Biochemist: The site on Prp, a ribosomal-processing cysteine protease from Anaerotignum, mixes greasy helical surface with polar and charged groups. How does a nanobody cover one without stranding the other?

The target: MTEITYTMENGRYTLEAKGHAGYDKHGNDIICAAISALLQMGWAGMERECYAKGEQKQEEGYFWFDCVVSDENRKEADTLMKAVIEGLKLIEEGAPEYLKVQQKGGGGNQN

The starting nanobody, numbered sequentially rather than by an antibody scheme: DVQLVESGGGLVQAGGSLRVSCAASGRTESLFDMGWFRQAPGKEREFVAAIIWASDYTYYADSVKGRFTISRDSAKNTVYLQMNSLKPEDTAVYYCAALEISRDEETGKRKAKDYWGQGTQVTVSS

Predicted structure:
């Protein structure tokens, strides 16, 4: 099971994925491959299309990024992050034993 | 259901090229991604490449980056794997796989289901 937590706040975007998801050459099935591709697409898009500045880490069972974009690229970065998260949520809904997606912080759980 | 049919495998000398194809048929409107896996004799099946259907984003195993290219023809629901600079270590049965995410008519909830082809043999001679 892969657990993903993310934040989107005022031009800063973070995502952390923990668990067995095949971020390198792993991936025993097409579901794990889809998760890995979405995570890689998210960082690639932030860096190359939104000109995000920040850090990214990847190792077996772990994927993480934390980045900021300028105000002029914020709308594009918001859209990209939301698209990646929606793709992950579709997988979570269809295969909840493989993936859990959570927005970090109190905002996502407000009354 | 989705049916997957691979074709294009064969024998090739090291350094050569081969292209394998996977045609998807049936209920293909809910495909999320498709990809290629391979299994060499006595080894576990391993990931090769995948493509996300909506975005055409491609993802590769490190062992094939720069040599293999996955692509698709959405009009034909077909995925291709172009394999260049082949090595004897690439010898395997290559399997096509697809992920479908669709709504269950009775519950309205989404269900994920994977589909696999029968495989096509690729043999790279030294």
């Amino acid at each position: 099971m892969t657990e993903i937590t993310y934040t989107m706040e005022n031009g800063r975007y973070t995502l952390e994925a923990k668990g067995h998801a095949g971020y390198d050459k792993h991936g025993n099935d097409i579901i794990c491959a889809a998760i890995s591709a979405l995570l890689q697409m998210g960082w690639a898009g932030m860096e190359r299309e939104c000109y995000a500045k920040g850090e990214q880490k990847q190792e077996e069972g772990y994927f993480w990024f934390d980045c900021v974009v300028s105000d002029e690229n914020r709308k594009e970065a918001d859209t990209l992050m939301k698209a990646v998260i929606e793709g992950l949520k579709l997988i979570e809904e269809g295969a909840p034993e493989y993936l859990k997606v959570q927005q970090k912080g109190g905002g996502g759980n407000q009354n | 259901d989705v049916q997957l049919v691979e074709s294009g495998g064969g024998l090739v000398q090291a350094g050569g090229s081969l292209r394998v194809s996977c045609a998807a048929s049936g209920r293909t409107e809910s495909l999320f991604d498709m990809g290629w896996f391979r299994q060499a004799p006595g080894k576990e099946r391993e990931f090769v490449a995948a493509i996300i259907w909506a975005s055409d984003y491609t993802y590769y195993a490190d062992s094939v980056k720069g040599r293999f290219t996955i692509s698709r023809d959405s009009a034909k629901n077909t995925v291709y794997l172009q394999m260049n600079s082949l090595k004897p270590e690439d010898t395997a049965v290559y399997y096509c796989a697809a992920l479908e995410i669709s709504r269950d008519e009775e519950t309205g909830k989404r269900k994920a289901k994977d589909y696999w082809g029968q495989g096509t043999q690729v043999t790279v001679s030294s």

Structural biologist: Every structure and outcome here is computed, not measured. We compare each variant with the template, the best design so far.

Biochemist: Claim: the Arg110Gln, Ala112Leu variant binds better than the template. Agree?

Structural biologist: Disagree; it is predicted to bind far worse. In CDR3, Gln110 still touches the target's Leu90 and Glu93 but lacks arginine's salt bridge. Leu112 reaches target Ile31 and Ile91 but loses the backbone hydrogen bond to Gly94, perhaps because its bulk pushes the loop away.

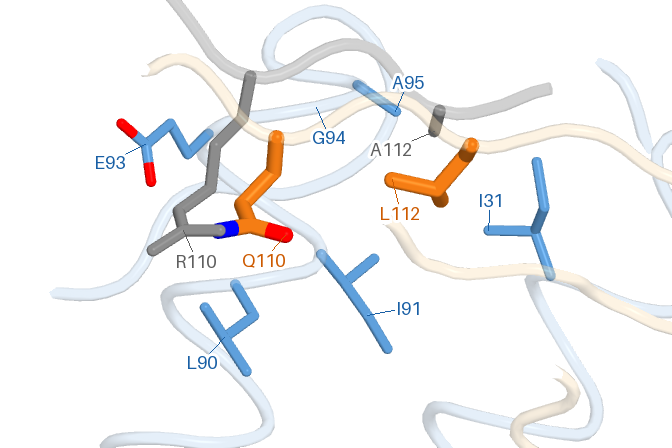
Arg110Gln and Ala112Leu near target Glu93 and Gly94, with old side chains gray, new ones orange and target residues blue. Only one of the repeated predictions is pictured each time, with dashes for its possible hydrogen bonds; the discussion ignores those that don't recur across predictions.

Biochemist: Does Tyr57Phe with Arg110Tyr sacrifice binding strength?

Structural biologist: Yes, predicted strength falls. Phe57 in CDR2 keeps tyrosine's contacts with target Ala37, Gln40 and Met41. Tyr110 trades the Glu93 salt bridge for a hydrogen bond involving backbone, making it the likelier culprit.

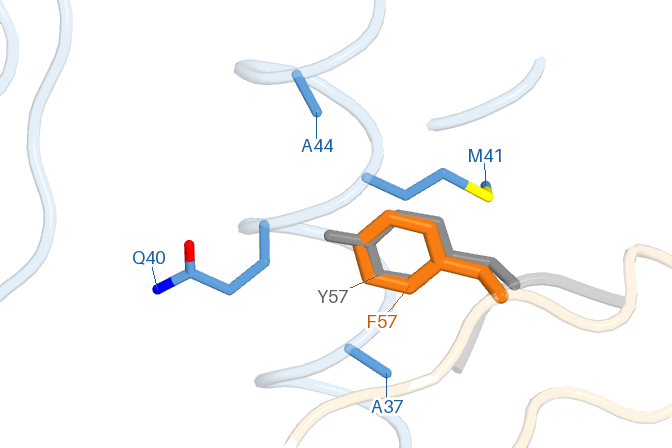
Tyr57Phe beside target Ala37, Gln40 and Met41.

Biochemist: True or false: Ala97Met with Arg110Asn would boost affinity.

Structural biologist: False; predicted affinity drops sharply, and no reliable binding geometry emerges. In the template, CDR3's Ala97 sits against target Ile30, where methionine may not fit. Asparagine also cannot reproduce arginine's charge pairing with target Glu93.

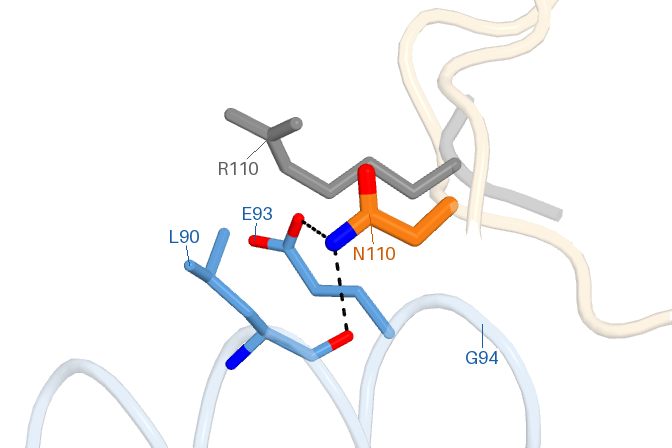
Arg110Asn near target Leu90, Glu93 and Gly94.

Biochemist: What is the effect of Ala97Val, Leu99Trp and Asp114Asn?

Structural biologist: Negative, strongly so in the prediction, which cannot place the nanobody with confidence. Of these CDR3 residues, Ala97 and Leu99 lie against target Ile30, Leu99 also meets Ile31, and Asp114 only grazes Ile30. Two larger side chains may overcrowd that spot.

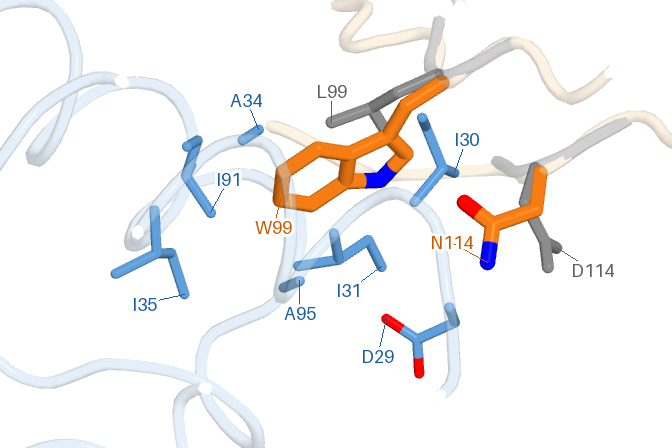
Leu99Trp and Asp114Asn near target Ile30 and Ile31, with the variant laid onto the template's pose.

Biochemist: Your verdict on Ile52Tyr, Tyr57Asn and Lys111Asn: help, hindrance or neither?

Structural biologist: A large predicted hindrance, leaving the docking uncertain. CDR2's Ile52 and Tyr57 cover target Ala37, Leu38, Gln40 and Met41, while CDR3's Lys111 merely brushes Gly94. Enlarging one CDR2 residue and making the other small and polar plausibly spoils that fit.

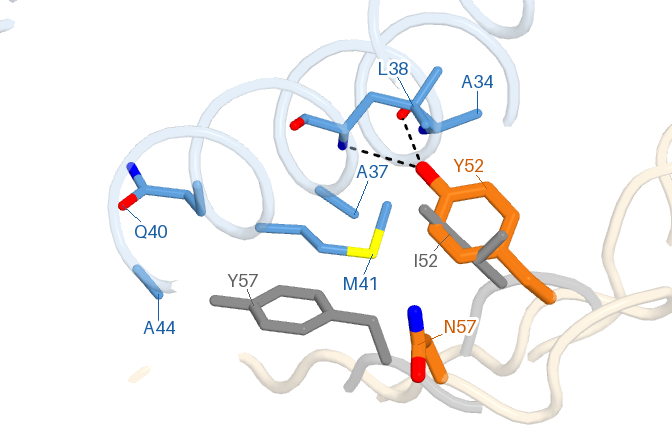
Ile52Tyr and Tyr57Asn beside target Ala37, Leu38, Gln40 and Met41.

Biochemist: Suppose I claim that Ser55Lys, Leu99Lys and Asp114Phe make a better binder.

Structural biologist: I disagree; predicted binding is much worse, with no dependable pose. CDR2's Ser55 hardly touches target Met41, and Asp114 is similarly peripheral. I suspect Lys99, which would put a charge against the target's greasy Ile30 and Ile31.

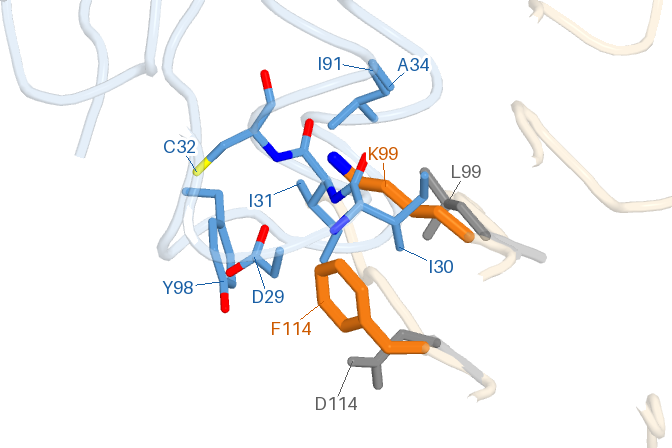
Leu99Lys and Asp114Phe near target Asp29, Ile30 and Ile31, with the variant superposed on the template's pose.

Biochemist: Do Met34Val, Tyr57Phe and Arg110Tyr cost binding strength?

Structural biologist: Yes, the computed strength declines. Val34 in CDR1 grazes target Ile30 as methionine does, Phe57 keeps its contacts, and Tyr110 again lacks the salt bridge. A new hydrogen bond from framework Arg45 to the target's Asn28 backbone apparently cannot compensate.

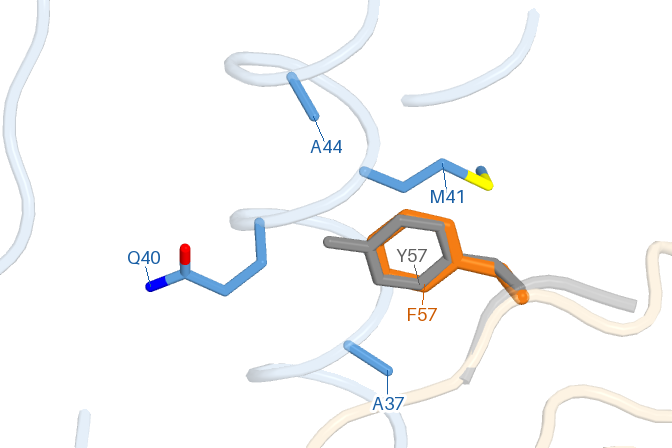
Tyr57Phe near target Ala37, Gln40, Met41 and Ala44.

Biochemist: True or false: Arg110Lys with Ala112Pro raises affinity.

Structural biologist: False; expected affinity plunges, and the complex is poorly defined. Lysine retains a positive charge for target Glu93. Proline, however, has no amide hydrogen and restricts the backbone, which could disrupt Ala112's hydrogen bond with target Gly94.

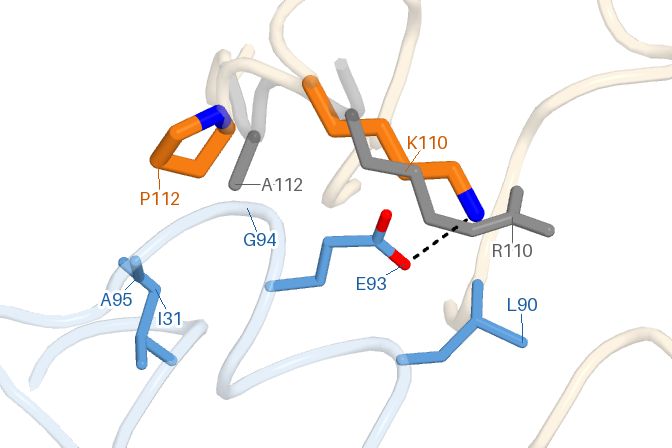
Arg110Lys and Ala112Pro beside target Glu93 and Gly94.

Biochemist: A verdict on Phe32Tyr, Leu99Phe and Lys111Arg?

Structural biologist: Negative, by a wide predicted margin, with no trustworthy arrangement. CDR1's Phe32 nestles among target Ala34, Leu38, Gly87, Leu90 and Ile91, a nonpolar setting for an added hydroxyl. Phe99 may also crowd target Ile30 and Ile31, while position 111 has little contact to lose.

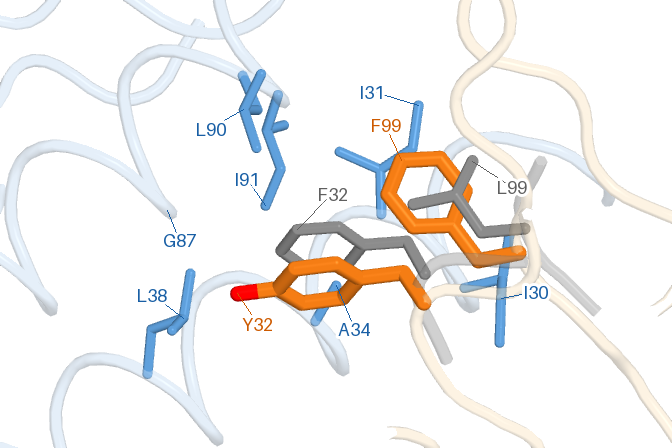
Phe32Tyr and Leu99Phe among target Ile30, Ile31, Leu38 and Ile91.

Biochemist: Are Ser55Phe, Tyr59Leu and Arg110Lys a help, a hindrance or neither?

Structural biologist: Neither, really; predicted binding is about equal, so the template stays. Phe55 now leans on target Met41, and CDR2's Leu59 covers Ser36, Ala37 and Gln40 as tyrosine does. Lys110 touches target Leu90 and Glu93 without a salt bridge. Either that bridge is dispensable here or another mutation offsets its loss.

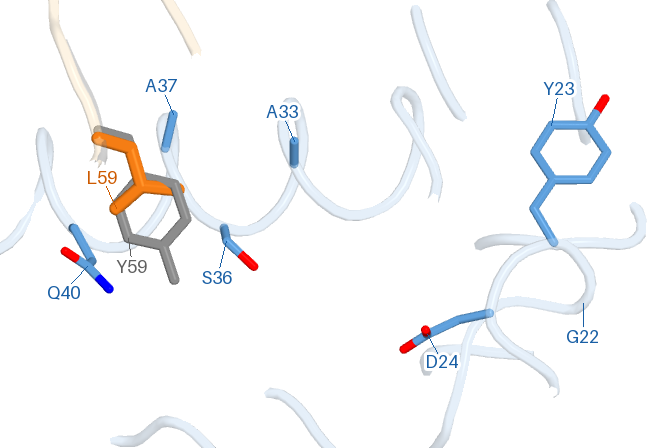
Tyr59Leu beside target Ser36, Ala37 and Gln40.

Biochemist: Claim: the Asp33Leu, Trp53Val variant outbinds the template. Agree?

Structural biologist: Agree; it is predicted to bind better, and becomes the template. CDR1's Leu33 meets the same target residues as aspartate, Ile30 and Ala34, probably sparing the cost of burying a charge against hydrocarbon. CDR2's position 53 has no steady contact before or after, though it could act indirectly. Some contacts elsewhere lapse, including the binder's Ala97 against Ile30.

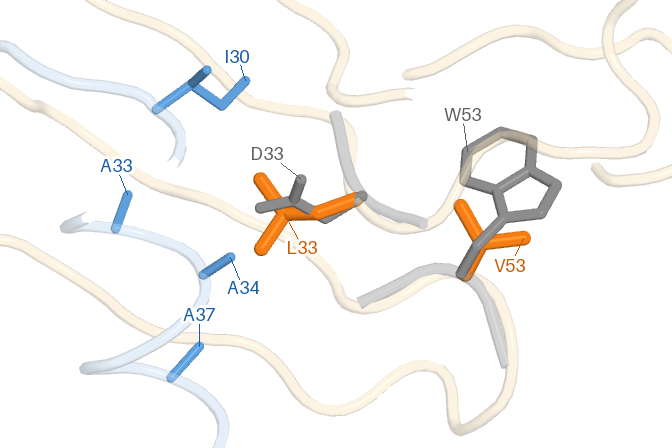
Asp33Leu and Trp53Val, with target Ile30 and Ala34.

Biochemist: Does adding Ser30Asp and Arg103Leu sacrifice strength?

Structural biologist: No, predicted strength is roughly preserved, and neither is kept. These CDR1 and CDR3 positions make no consistent target contact in either form. The binder's Arg110 gains a backbone-mediated hydrogen bond with target Glu93, without evident benefit.

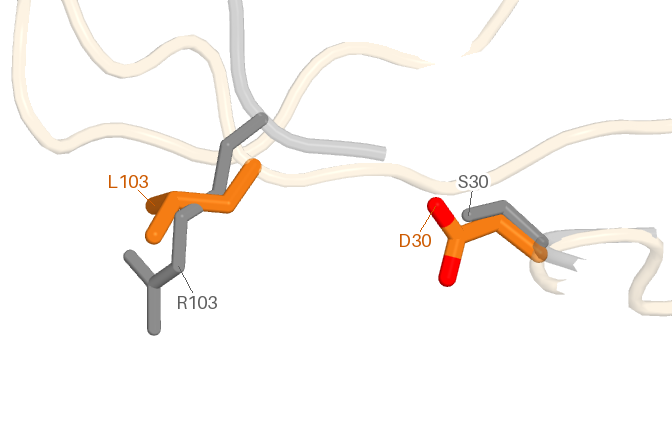
Arg103Leu and Ser30Asp, with no target residue close enough to draw.

Biochemist: True or false: Phe32Tyr, Tyr57Ser and Ala112Val would lift affinity.

Structural biologist: False; modelled affinity goes down. Tyr32 hydrogen-bonds to the target's Gly87 backbone but loses Leu38. Ser57 keeps only Met41, giving up Gln40 and Ala44. Val112 touches target Gly94 and Ala95 but forfeits the backbone hydrogen bond. Any of these losses could contribute.

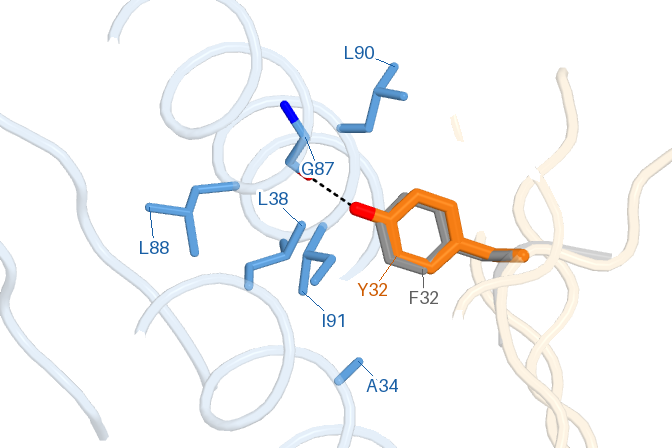
Phe32Tyr among target Ala34, Leu38, Gly87 and Ile91.

Biochemist: How do Tyr57Gln, Ala97His and Leu99Ile affect binding?

Structural biologist: Negatively; the predicted loss is large and the pose unresolved. Gln57 removes the ring covering target Gln40, Met41 and Ala44. His97 adds bulk near target Ile30, and Ile99 shifts the branch point of a side chain resting on Ile30 and Ile31. Their effects cannot be separated.

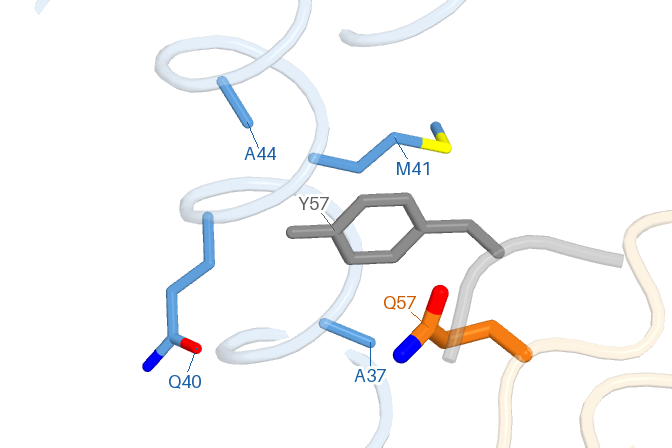
Tyr57Gln beside target Gln40, Met41 and Ala44.

Biochemist: What is your verdict on Ala97Val, Ala98Glu and Arg110Asn?

Structural biologist: A severe hindrance, as computed. Val97 makes fuller contact with target Ile30, while its neighbour Glu98 loses alanine's faint touch there. Asn110 hydrogen-bonds to target Glu93 but gives up both the salt bridge and Leu90, perhaps because it is short and neutral.

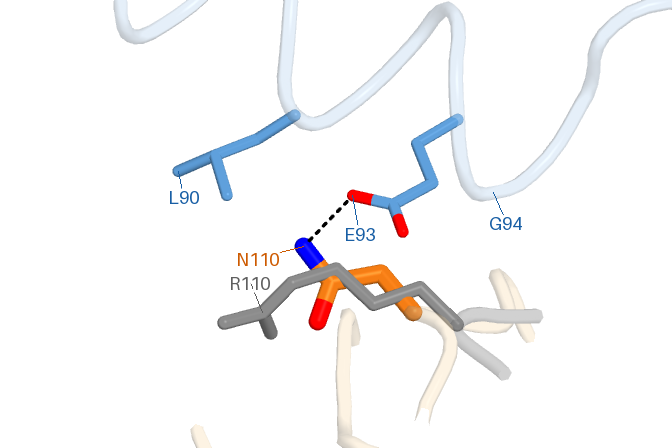
Arg110Asn beside target Leu90 and Glu93.

Biochemist: Claim: Ile52Leu, Tyr57Phe and Ser102Ala improve on the template. Agree?

Structural biologist: Agree; predicted binding is better, and all three are kept. Leu52 retains target Ala37 and Leu38 and adds Met41. Phe57 holds Gln40, Met41 and Ala44 without a hydroxyl, while CDR3's position 102 still has no steady contact. Leucine's reach to Met41 is a plausible cause, but no variant isolates it.

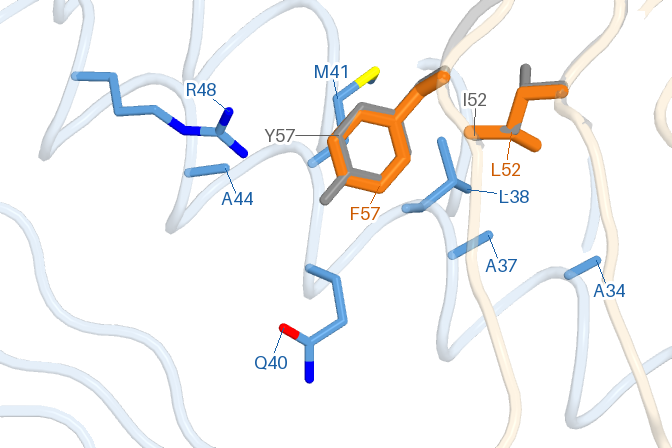
Tyr57Phe and Ile52Leu against target Ala37, Leu38, Gln40, Met41 and Ala44.

Biochemist: Which design is best overall?

Structural biologist: That one, carrying Asp33Leu, Ile52Leu, Trp53Val, Tyr57Phe and Ser102Ala. It is predicted to bind far better than the start, with a confidently modelled interface.

Its sequence: DVQLVESGGGLVQAGGSLRVSCAASGRTESLFLMGWFRQAPGKEREFVAAILVASDFTYYADSVKGRFTISRDSAKNTVYLQMNSLKPEDTAVYYCAALEIARDEETGKRKAKDYWGQGTQVTVSS

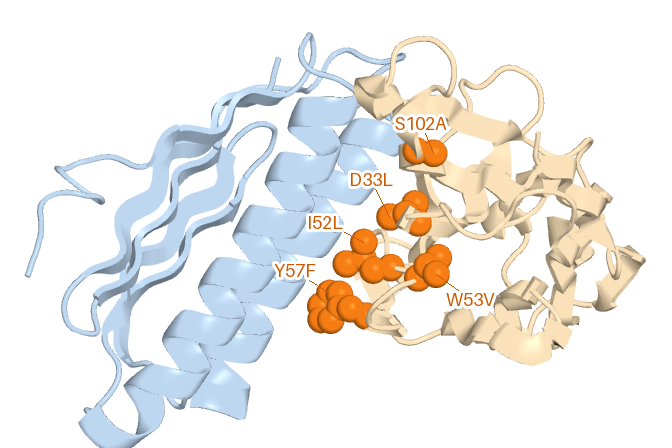
The whole final complex, with the target pale blue, the binder pale orange and side chains that differ from the start as orange spheres.

Biochemist: So what does this target want from a binder?

Structural biologist: The predictions favor a snug nonpolar centre. The binder's Phe32 lies among target Ala34, Leu38, Leu90 and Ile91, with Ile101 alongside. Leu33 and Leu99 cover target Ile30, while Leu52, Phe57 and Tyr59 line the helix from Ser36 to Ala44.

Around that centre, they favor a long, positive side chain at binder position 110 facing target Glu93, and a small Ala112 whose backbone bonds to Gly94. In the final model, the binder's Arg103 also pairs with Glu93, Asp114 bonds to target Tyr23, and framework Arg45 and Phe47 bond to Asn28 and Gly27.

Since mutations come in groups, the warnings are inferences. The predictions argue against enlarging the binder's Ala97 or Ala112, replacing Leu99, adding a hydroxyl to Phe32, swapping the ring at 57 for a smaller polar group, or removing the charge at 110.